Scientist: The target is a DUF1857 family protein from Undibacterium, and the binder is a 70-residue minibinder.
Target sequence: MKFEHLVAINDLSNPAIPVISRAELWRGLVLRAEMPKLFIPYLDDALIEDRTEVSMQRRLRYGELVVTDTVTLTHQQHVHYDVPAQGEIPPSTMRMTIEEPQPLALFVRFVYDDHLPDSDDAEQKMMNDYRRSAYQAADVDTVSQIRQLAESGQLDGHFNG
Starting binder sequence: MKISRLEVLRRAIERVEEVMERHGNDDPRDEAHFFAFVFDLMRASAKFDSEEEAQAWLRRVEAEVERRLR

Here is the predicted structure of the unmutated complex.
Amino acid sequence: MKFEHLVAINDLSNPAIPVISRAELWRGLVLRAEMPKLFIPYLDDALIEDRTEVSMQRRLRYGELVVTDTVTLTHQQHVHYDVPAQGEIPPSTMRMTIEEPQPLALFVRFVYDDHLPDSDDAEQKMMNDYRRSAYQAADVDTVSQIRQLAESGQLDGHFNG
Amino acid sequence: MKISRLEVLRRAIERVEEVMERHGNDDPRDEAHFFAFVFDLMRASAKFDSEEEAQAWLRRVEAEVERRLR
Repeated sequence: MKFEHLVAINDLSNPAIPVISRAELWRGLVLRAEMPKLFIPYLDDALIEDRTEVSMQRRLRYGELVVTDTVTLTHQQHVHYDVPAQGEIPPSTMRMTIEEPQPLALFVRFVYDDHLPDSDDAEQKMMNDYRRSAYQAADVDTVSQIRQLAESGQLDGHFNG
Repeated sequence: MKISRLEVLRRAIERVEEVMERHGNDDPRDEAHFFAFVFDLMRASAKFDSEEEAQAWLRRVEAEVERRLR
């Protein structure tokens, strides 16, 4: 199943909501990759390996489950997460892309791909609907967290320390 | 007798809600994250060949949620 979810960052029609810049949004998306425990409350540990300007390998622990992935960064455009097949874990990807159809009208498009064909099986369709709903709620929370960090001044250059 | 993955998923969702209720947690953000966690674990899970295997997996889910709510 492959699905996507578009989440608005700014609401330019509401002057009571502070506007987040594209640069602030980008720093937030990179921070999610570098410090995922700020965004995923059930994540126990994260170790970043082989970091370059455009990529990192991560080792993530969820209780007894350990997952490795490769994250690639395309500056102020997207963050791509690639989970390879490993043990019993099947391959999957997730991409967060910044879209800006008008200045400061910022959105993030979340694209999830498990590399499996769509199914006409009723059980599989229902399972996919539950998964989509859960991930969509998590996407909204990701954006909410980025907004909180930006509004508290934590996205103005403190990524590494 | 084999148990449907969808049926185990439905039970896991109910188990998460039950654990959250016992801890007085009604935060929909926490609920969404625990549901995403259940799906991640399900992706890593083998088929369920018996009710006993399904219950063992469900107890694992419950234990991980309990541990995170303490």
Nothing here has been tested at the bench; every structure and every outcome is a model's prediction.

Scientist: First, D40K, in the binder's second helix. Asp40 hydrogen-bonds to the target's Tyr135. Which better describes the D40K variant: a stronger predicted binder than the parent sequence, or a weaker one?

Colleague: A stronger one, by a wide predicted margin, so Lys40 joins the parent sequence. The hydrogen bond disappears, and Lys40 packs against the target's Tyr42 and Tyr62. Binder residues Leu6 and Leu9 lose their contact with Tyr130, yet the variant still comes out ahead. Probably lysine's long carbon chain covers those aromatic rings in a way that short, charged aspartate cannot.

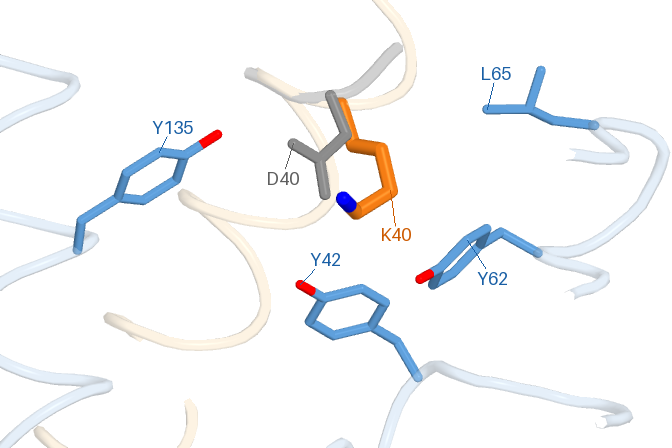
Close-up of D40K, with the old side chain in gray, the new one in orange, and the target's Tyr42, Tyr62, Leu65 and Tyr135 in blue. These views use one predicted model apiece and draw its polar contacts as dashes; the text goes by what most predictions agree on, which may be fewer bonds.

Scientist: Next is R10F, in the first helix. Arg10 only grazes the target's Met126. Is R10F a predicted upgrade?

Colleague: No, more of a sidegrade in the predictions, and the parent sequence keeps Arg10. Phe10 does find a partner, packing on the target's Tyr130, and binder residue Leu9 regains contact with that same tyrosine. The contacts don't explain why this extra aromatic packing brings no predicted gain.

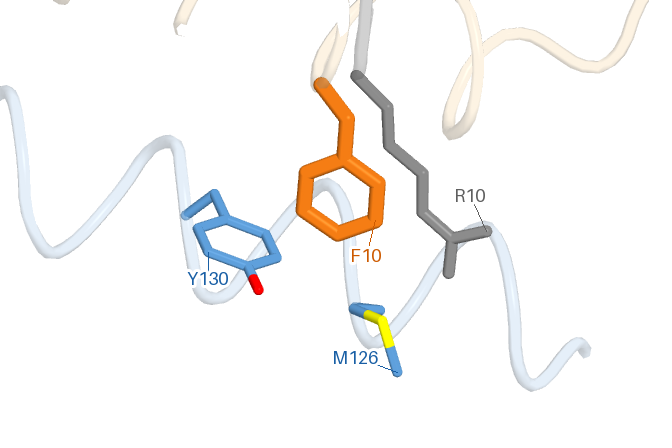
Close-up of R10F beside the target's Met126 and Tyr130.

Scientist: Then A36L, in helix 2. Ala36 is a small side chain resting on the target's Tyr135. Does this replacement tend to improve or spoil the predicted binding?

Colleague: It tends to improve it, clearly though not hugely, and Leu36 is carried forward. It keeps Tyr135 and adds the target's Tyr42 and Ala134. Lys40 also picks up Leu65, while binder residue His33 no longer packs on Asp141. The likely reason is size: leucine offers more nonpolar surface than alanine to a largely nonpolar patch.

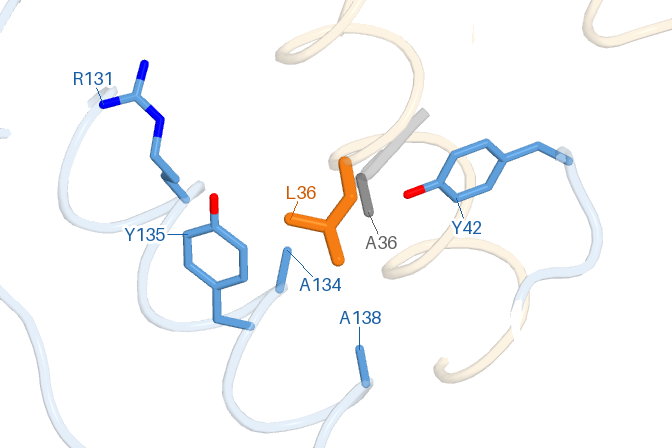
Close-up of A36L with the target's Tyr42, Arg131, Ala134, Tyr135 and Ala138.

Scientist: Now F37T, right beside it in helix 2. Phe37 packs on the target's Tyr42. Does F37T leave the target bound more firmly than the parent sequence does, as far as the model can tell?

Colleague: No, far less firmly by prediction, so Phe37 stays. Thr37 makes only slight contact with the target's Tyr62. Binder residues Leu36 and Lys40 also lose Tyr42, and Phe34 moving onto that ring doesn't make up for it. Threonine is probably too small and too polar to replace a phenylalanine against a tyrosine.

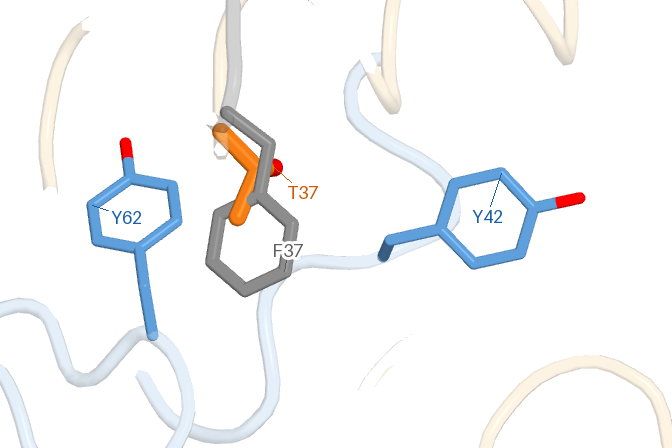
Close-up of F37T with the target's Tyr42 and Tyr62.

Scientist: The next variant has two replacements, F39A in helix 2 and R68F in helix 3. Phe39 packs on the target's Tyr130 and Arg131. Arg68 packs on Tyr42, hydrogen-bonds to that residue's backbone, and forms a salt bridge with the target's Asp44. Is the pair predicted to be harmful or helpful to the complex?

Colleague: Harmful, according to the predictions, and neither replacement is kept. Ala39 still touches Tyr130 but loses Arg131. Phe68 still packs on Tyr42 but gives up both the hydrogen bond and the salt bridge. Losing a positive charge next to an aspartate is a plausible cost, but this variant can't say how the damage divides between the two positions.

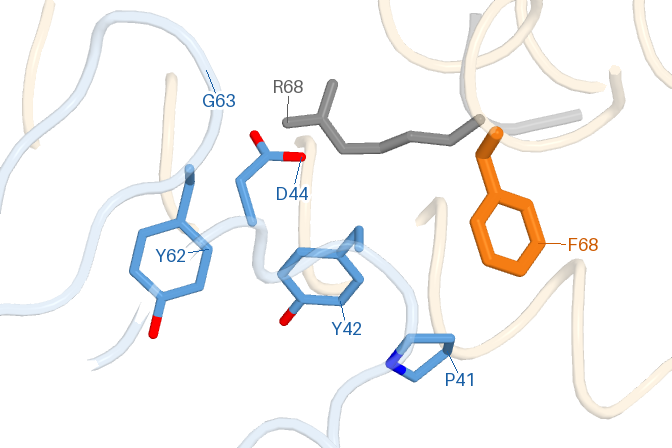
Close-up of R68F with the target's Pro41, Tyr42, Asp44, Tyr62 and Gly63.

Scientist: Another pair: F37H and R43H, both in helix 2. Phe37 packs on the target's Tyr42. Arg43 packs on Pro90, hydrogen-bonds to the backbone of Pro90 and Pro91, and forms a salt bridge with the target's Asp114. How would you categorise the predicted effect: affinity-enhancing, affinity-reducing or affinity-neutral?

Colleague: Affinity-reducing, and strongly so in the model; the parent sequence is unchanged. His37 sits on the target's Tyr62 instead of Tyr42, and His43 keeps only Pro90. Binder residue Leu41 also lets go of Leu65. The pair doesn't separate the two effects, but F37T alone was also predicted to be far worse, so the more polar side chain at 37 is a reasonable suspect.

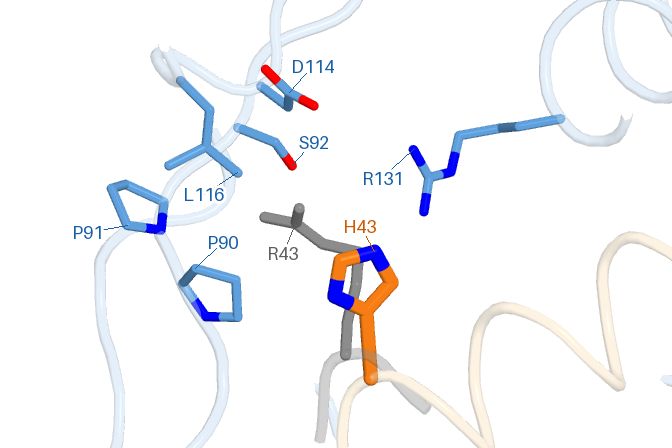
Close-up of R43H with the target's Pro90, Pro91, Ser92, Asp114, Leu116 and Arg131.

Scientist: K40D puts the original aspartate back at position 40, now with Leu36 in place. Lys40 packs on the target's Tyr42, Tyr62 and Leu65. Which better describes this variant: a stronger predicted binder than the parent sequence, or a weaker one?

Colleague: A weaker one, by prediction, so Lys40 remains. Asp40 makes a hydrogen bond to Tyr42 but loses the packing on all three target residues. That agrees with the D40K result: here, one polar contact seems a poor trade for the cover a long side chain provides.

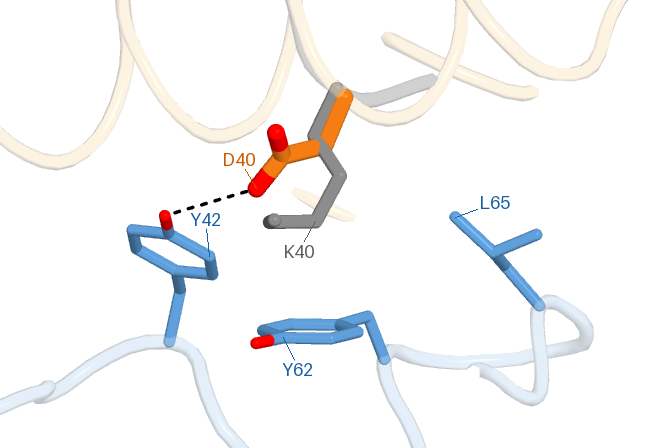
Close-up of K40D with the target's Tyr42, Tyr62 and Leu65.

Scientist: F39K takes Phe39 on its own. It packs on the target's Tyr130 and Arg131. Is F39K an upgrade in the predictions?

Colleague: No, more of a sidegrade; the model sees little difference, and Phe39 stays. Lys39 lies near Arg131, and two positive charges there should repel. New contacts elsewhere may compensate: binder residues Ile13 and Phe35 pack on Met127, and Glu31 hydrogen-bonds to Tyr130. So phenylalanine doesn't look essential at 39, although that doesn't show what alanine does there.

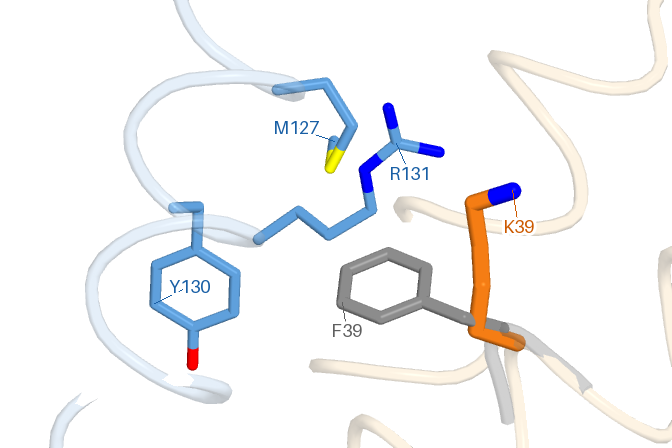
Close-up of F39K with the target's Met127, Tyr130 and Arg131.

Scientist: L41R, also in helix 2. Leu41 packs on the target's Leu65. Does this replacement tend to improve or spoil binding, by prediction?

Colleague: It seems to do neither, and the parent sequence keeps Leu41. Arg41 still packs on Leu65, presumably through the carbon part of its long side chain, which may be why so little changes. Lys40 loses Tyr42 and Arg43 loses its salt bridge with Asp114, without a visible predicted penalty.

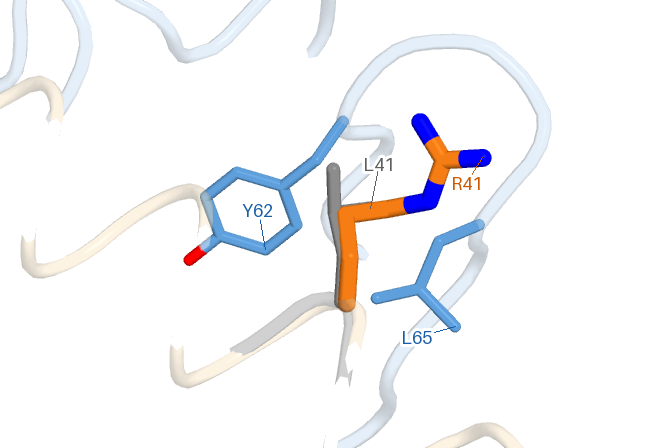
Close-up of L41R with the target's Tyr62 and Leu65.

Scientist: R67Y moves to helix 3, where Arg67 forms a salt bridge with the target's Asp44. Is the target expected to be held more firmly than by the parent sequence?

Colleague: No, just as firmly, according to the model, so Arg67 stays. Tyr67 has no lasting contact with the target. The salt bridge may be partly redundant, because the neighbouring Arg68 also pairs with Asp44 and keeps doing so here.

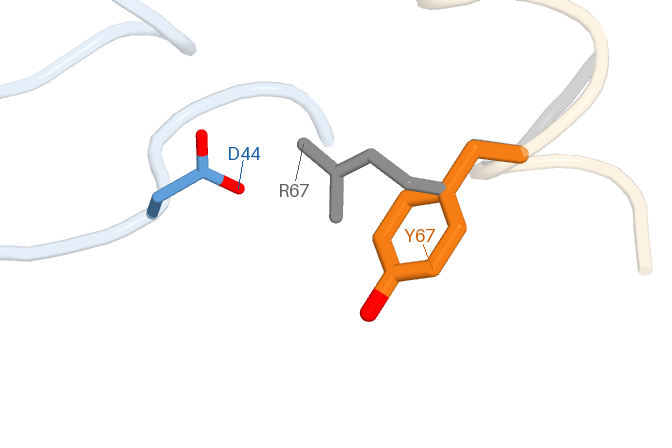
Close-up of R67Y with the target's Asp44.

Scientist: R60E, also in helix 3. Arg60 just brushes the target's Glu64. Is the reversed charge predicted to be harmful or helpful?

Colleague: Neither; it's roughly neutral in the predictions, and Arg60 is kept. Glu60 places a negative charge near the target's own Glu64, which should be mildly unfavorable. Arg60 had so little contact to begin with that position 60 probably contributes little.

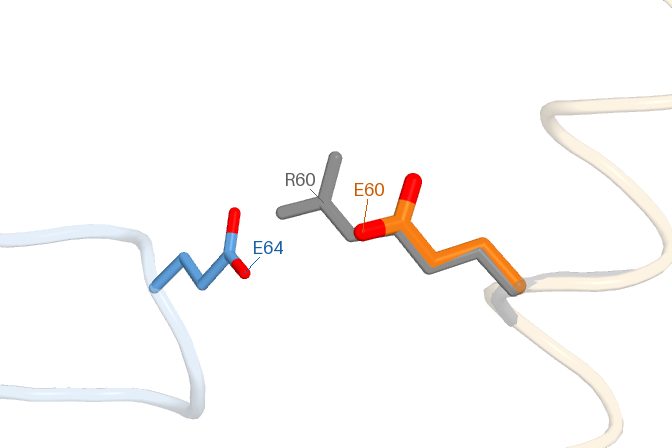
Close-up of R60E with the target's Glu64.

Scientist: Two together: R10E in helix 1 and F37Q in helix 2. In the current parent sequence, Arg10 forms a salt bridge with the target's Glu123 and packs on Met127, while Phe37 packs on Tyr42. Would you call the pair affinity-enhancing, affinity-reducing or affinity-neutral, by prediction?

Colleague: Affinity-reducing, by a large predicted margin; both are dropped. Glu10 turns to Tyr130, packing on it and hydrogen-bonding to it, but the salt bridge is gone. Gln37 has only faint contact with Tyr42. The blame can't be divided from this variant alone, though a polar residue at 37 again accompanies a steep predicted loss.

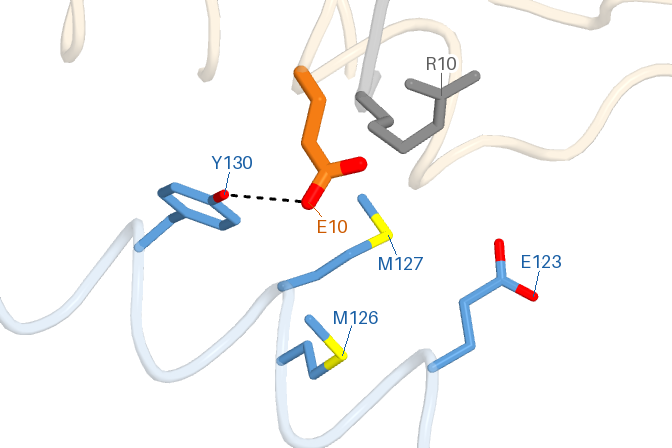
Close-up of R10E with the target's Glu123, Met126, Met127 and Tyr130.

Scientist: I13M in helix 1 comes with D30L in helix 2. In the parent sequence, neither Ile13 nor Asp30 has a steady contact with the target. Is this variant predicted to be a stronger binder or a weaker one?

Colleague: A stronger one, by a clear predicted margin, so Met13 and Leu30 both join the parent sequence. Met13 packs on the target's Tyr130, and Leu30 packs on Pro41. Both replacements probably add nonpolar contact where there was none, but they arrive together, so neither can claim the gain.

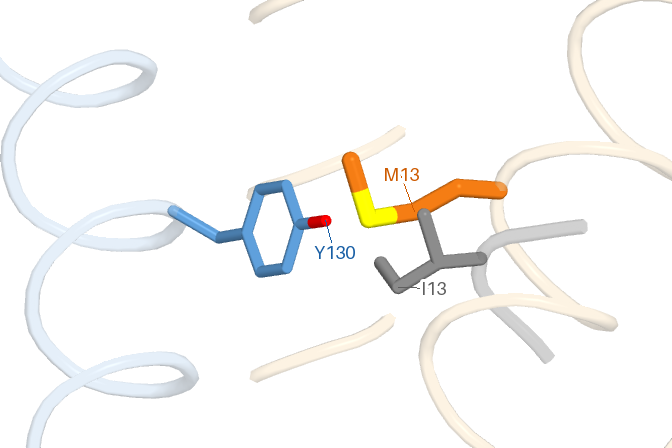
Close-up of I13M with the target's Tyr130.

Scientist: R60Y returns to position 60, where Arg60 has no steady contact with the target. Is it a predicted upgrade?

Colleague: No, a sidegrade, so Arg60 stays. Tyr60 packs on the target's Glu64 and hydrogen-bonds to its backbone, yet the prediction hardly shifts. The contacts don't explain why they add nothing, but position 60 has now tolerated both a negative charge and an aromatic ring.

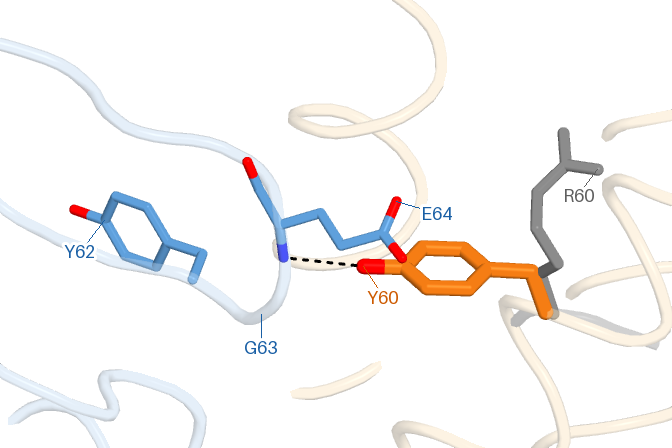
Close-up of R60Y with the target's Tyr62, Gly63 and Glu64.

Scientist: M13F in helix 1 and F37L in helix 2, together. Met13 packs on the target's Tyr130, and Phe37 on Tyr42. Do they tend to improve or spoil the predicted binding?

Colleague: They seem to do neither, and the parent sequence is unchanged. Phe13 still packs on Tyr130 and Leu37 still packs on Tyr42. Leucine is nonpolar, unlike threonine, histidine or glutamine, which may be why position 37 accepts it. Opposing effects within the pair can't be excluded, though.

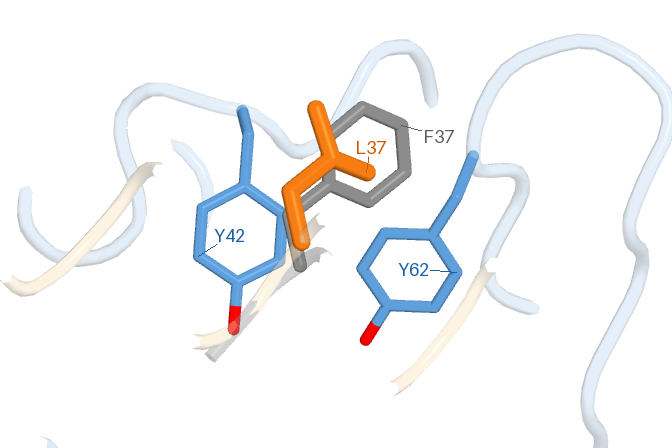
Close-up of F37L with the target's Tyr42 and Tyr62.

Scientist: R43N, in helix 2. Arg43 packs on the target's Pro90 and forms a salt bridge with Asp114, but also sits near the like-charged Arg131. Does the model expect this variant to hold the target more firmly?

Colleague: No, just as firmly, so Arg43 stays. Asn43 keeps the Pro90 contact but loses the salt bridge. It also removes the clash of charges with Arg131, and the two changes may roughly cancel.

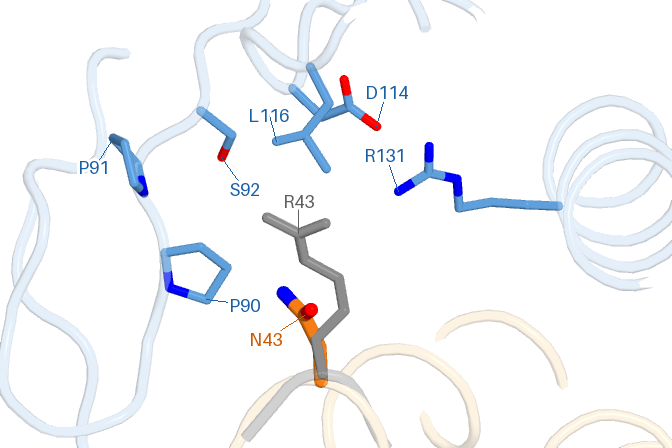
Close-up of R43N with the target's Pro90, Pro91, Ser92, Asp114, Leu116 and Arg131.

Scientist: R43Q tries a longer neutral side chain in place of Arg43, with the same Pro90, Asp114 and Arg131 surroundings. Harmful or helpful, by prediction?

Colleague: Neither; roughly neutral, and Arg43 is retained. Gln43 also packs on Pro90 without pairing with Asp114. The same balance of charges probably applies, and the extra length brings no predicted benefit.

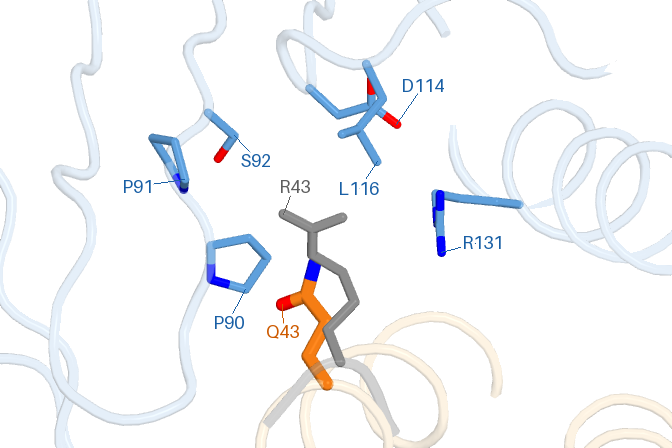
Close-up of R43Q with the target's Pro90, Pro91, Ser92, Asp114, Leu116 and Arg131.

Scientist: E18R in helix 1 is combined with R43D in helix 2. Glu18 has no steady contact with the target; Arg43 has the contacts just described. Affinity-enhancing, affinity-reducing or affinity-neutral, in the predictions?

Colleague: Affinity-enhancing, by a clear predicted margin, and both are carried forward. Asp43 keeps Pro90 and forms a salt bridge with Arg131, turning a like-charge neighbour into a partner. That is a plausible source of the gain, since neutral side chains at 43 gave none. Arg18 still touches nothing on the target, but its share remains untested.

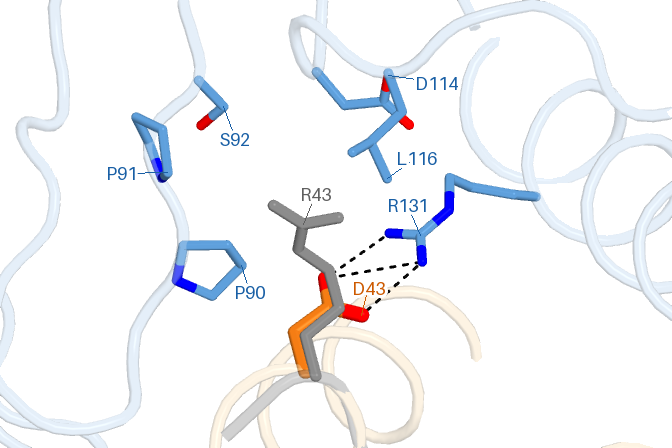
Close-up of R43D with the target's Pro90, Pro91, Ser92, Asp114, Leu116 and Arg131.

Scientist: Which sequence is the overall best, and what does this target want from a binder?

Colleague: The last variant is the best, predicted to be far better than the start. It carries I13M, E18R, D30L, A36L, D40K and R43D.
Final binder sequence: MKISRLEVLRRAMERVERVMERHGNDDPRLEAHFFLFVFKLMDASAKFDSEEEAQAWLRRVEAEVERRLR

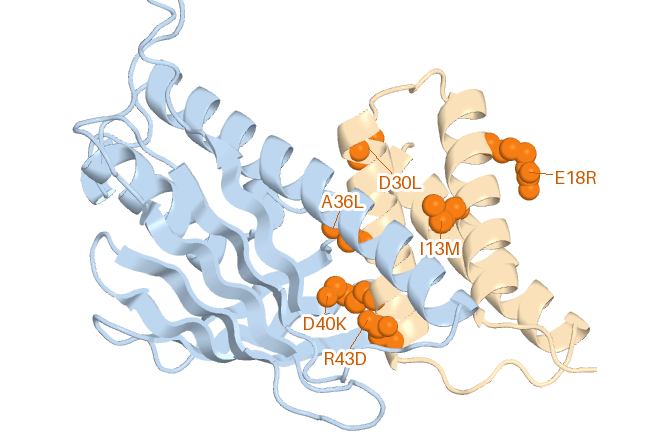
The whole final complex, with the target in pale blue, the binder in pale orange, and the side chains that differ from the start as orange spheres.

Colleague: The predictions favor a second helix that covers the target's Tyr42 and its surroundings with nonpolar surface. Position 37 should be nonpolar and fairly large: phenylalanine works and leucine appears tolerated, while threonine alone, and histidine or glutamine in pairs, coincide with large losses. Position 36 favors leucine over alanine, and position 40 favors a long lysine over aspartate. At 43, aspartate facing the target's Arg131 looks promising, though it was only tried alongside E18R. Methionine at 13 and leucine at 30 came as a favorable pair, reaching Tyr130 and Pro41.

Scientist: And what should be avoided, or left alone?

Colleague: Avoid small or polar side chains at 37 and an acidic one at 40. It seems prudent to keep Arg68 near the target's Asp44, though its loss was only seen together with F39A. Positions 41, 60 and 67 look forgiving in the replacements tried, as does 39 with lysine and 10 with phenylalanine. The broader lesson is that a new contact doesn't guarantee a predicted gain: Phe10 and Tyr60 both found partners and changed little.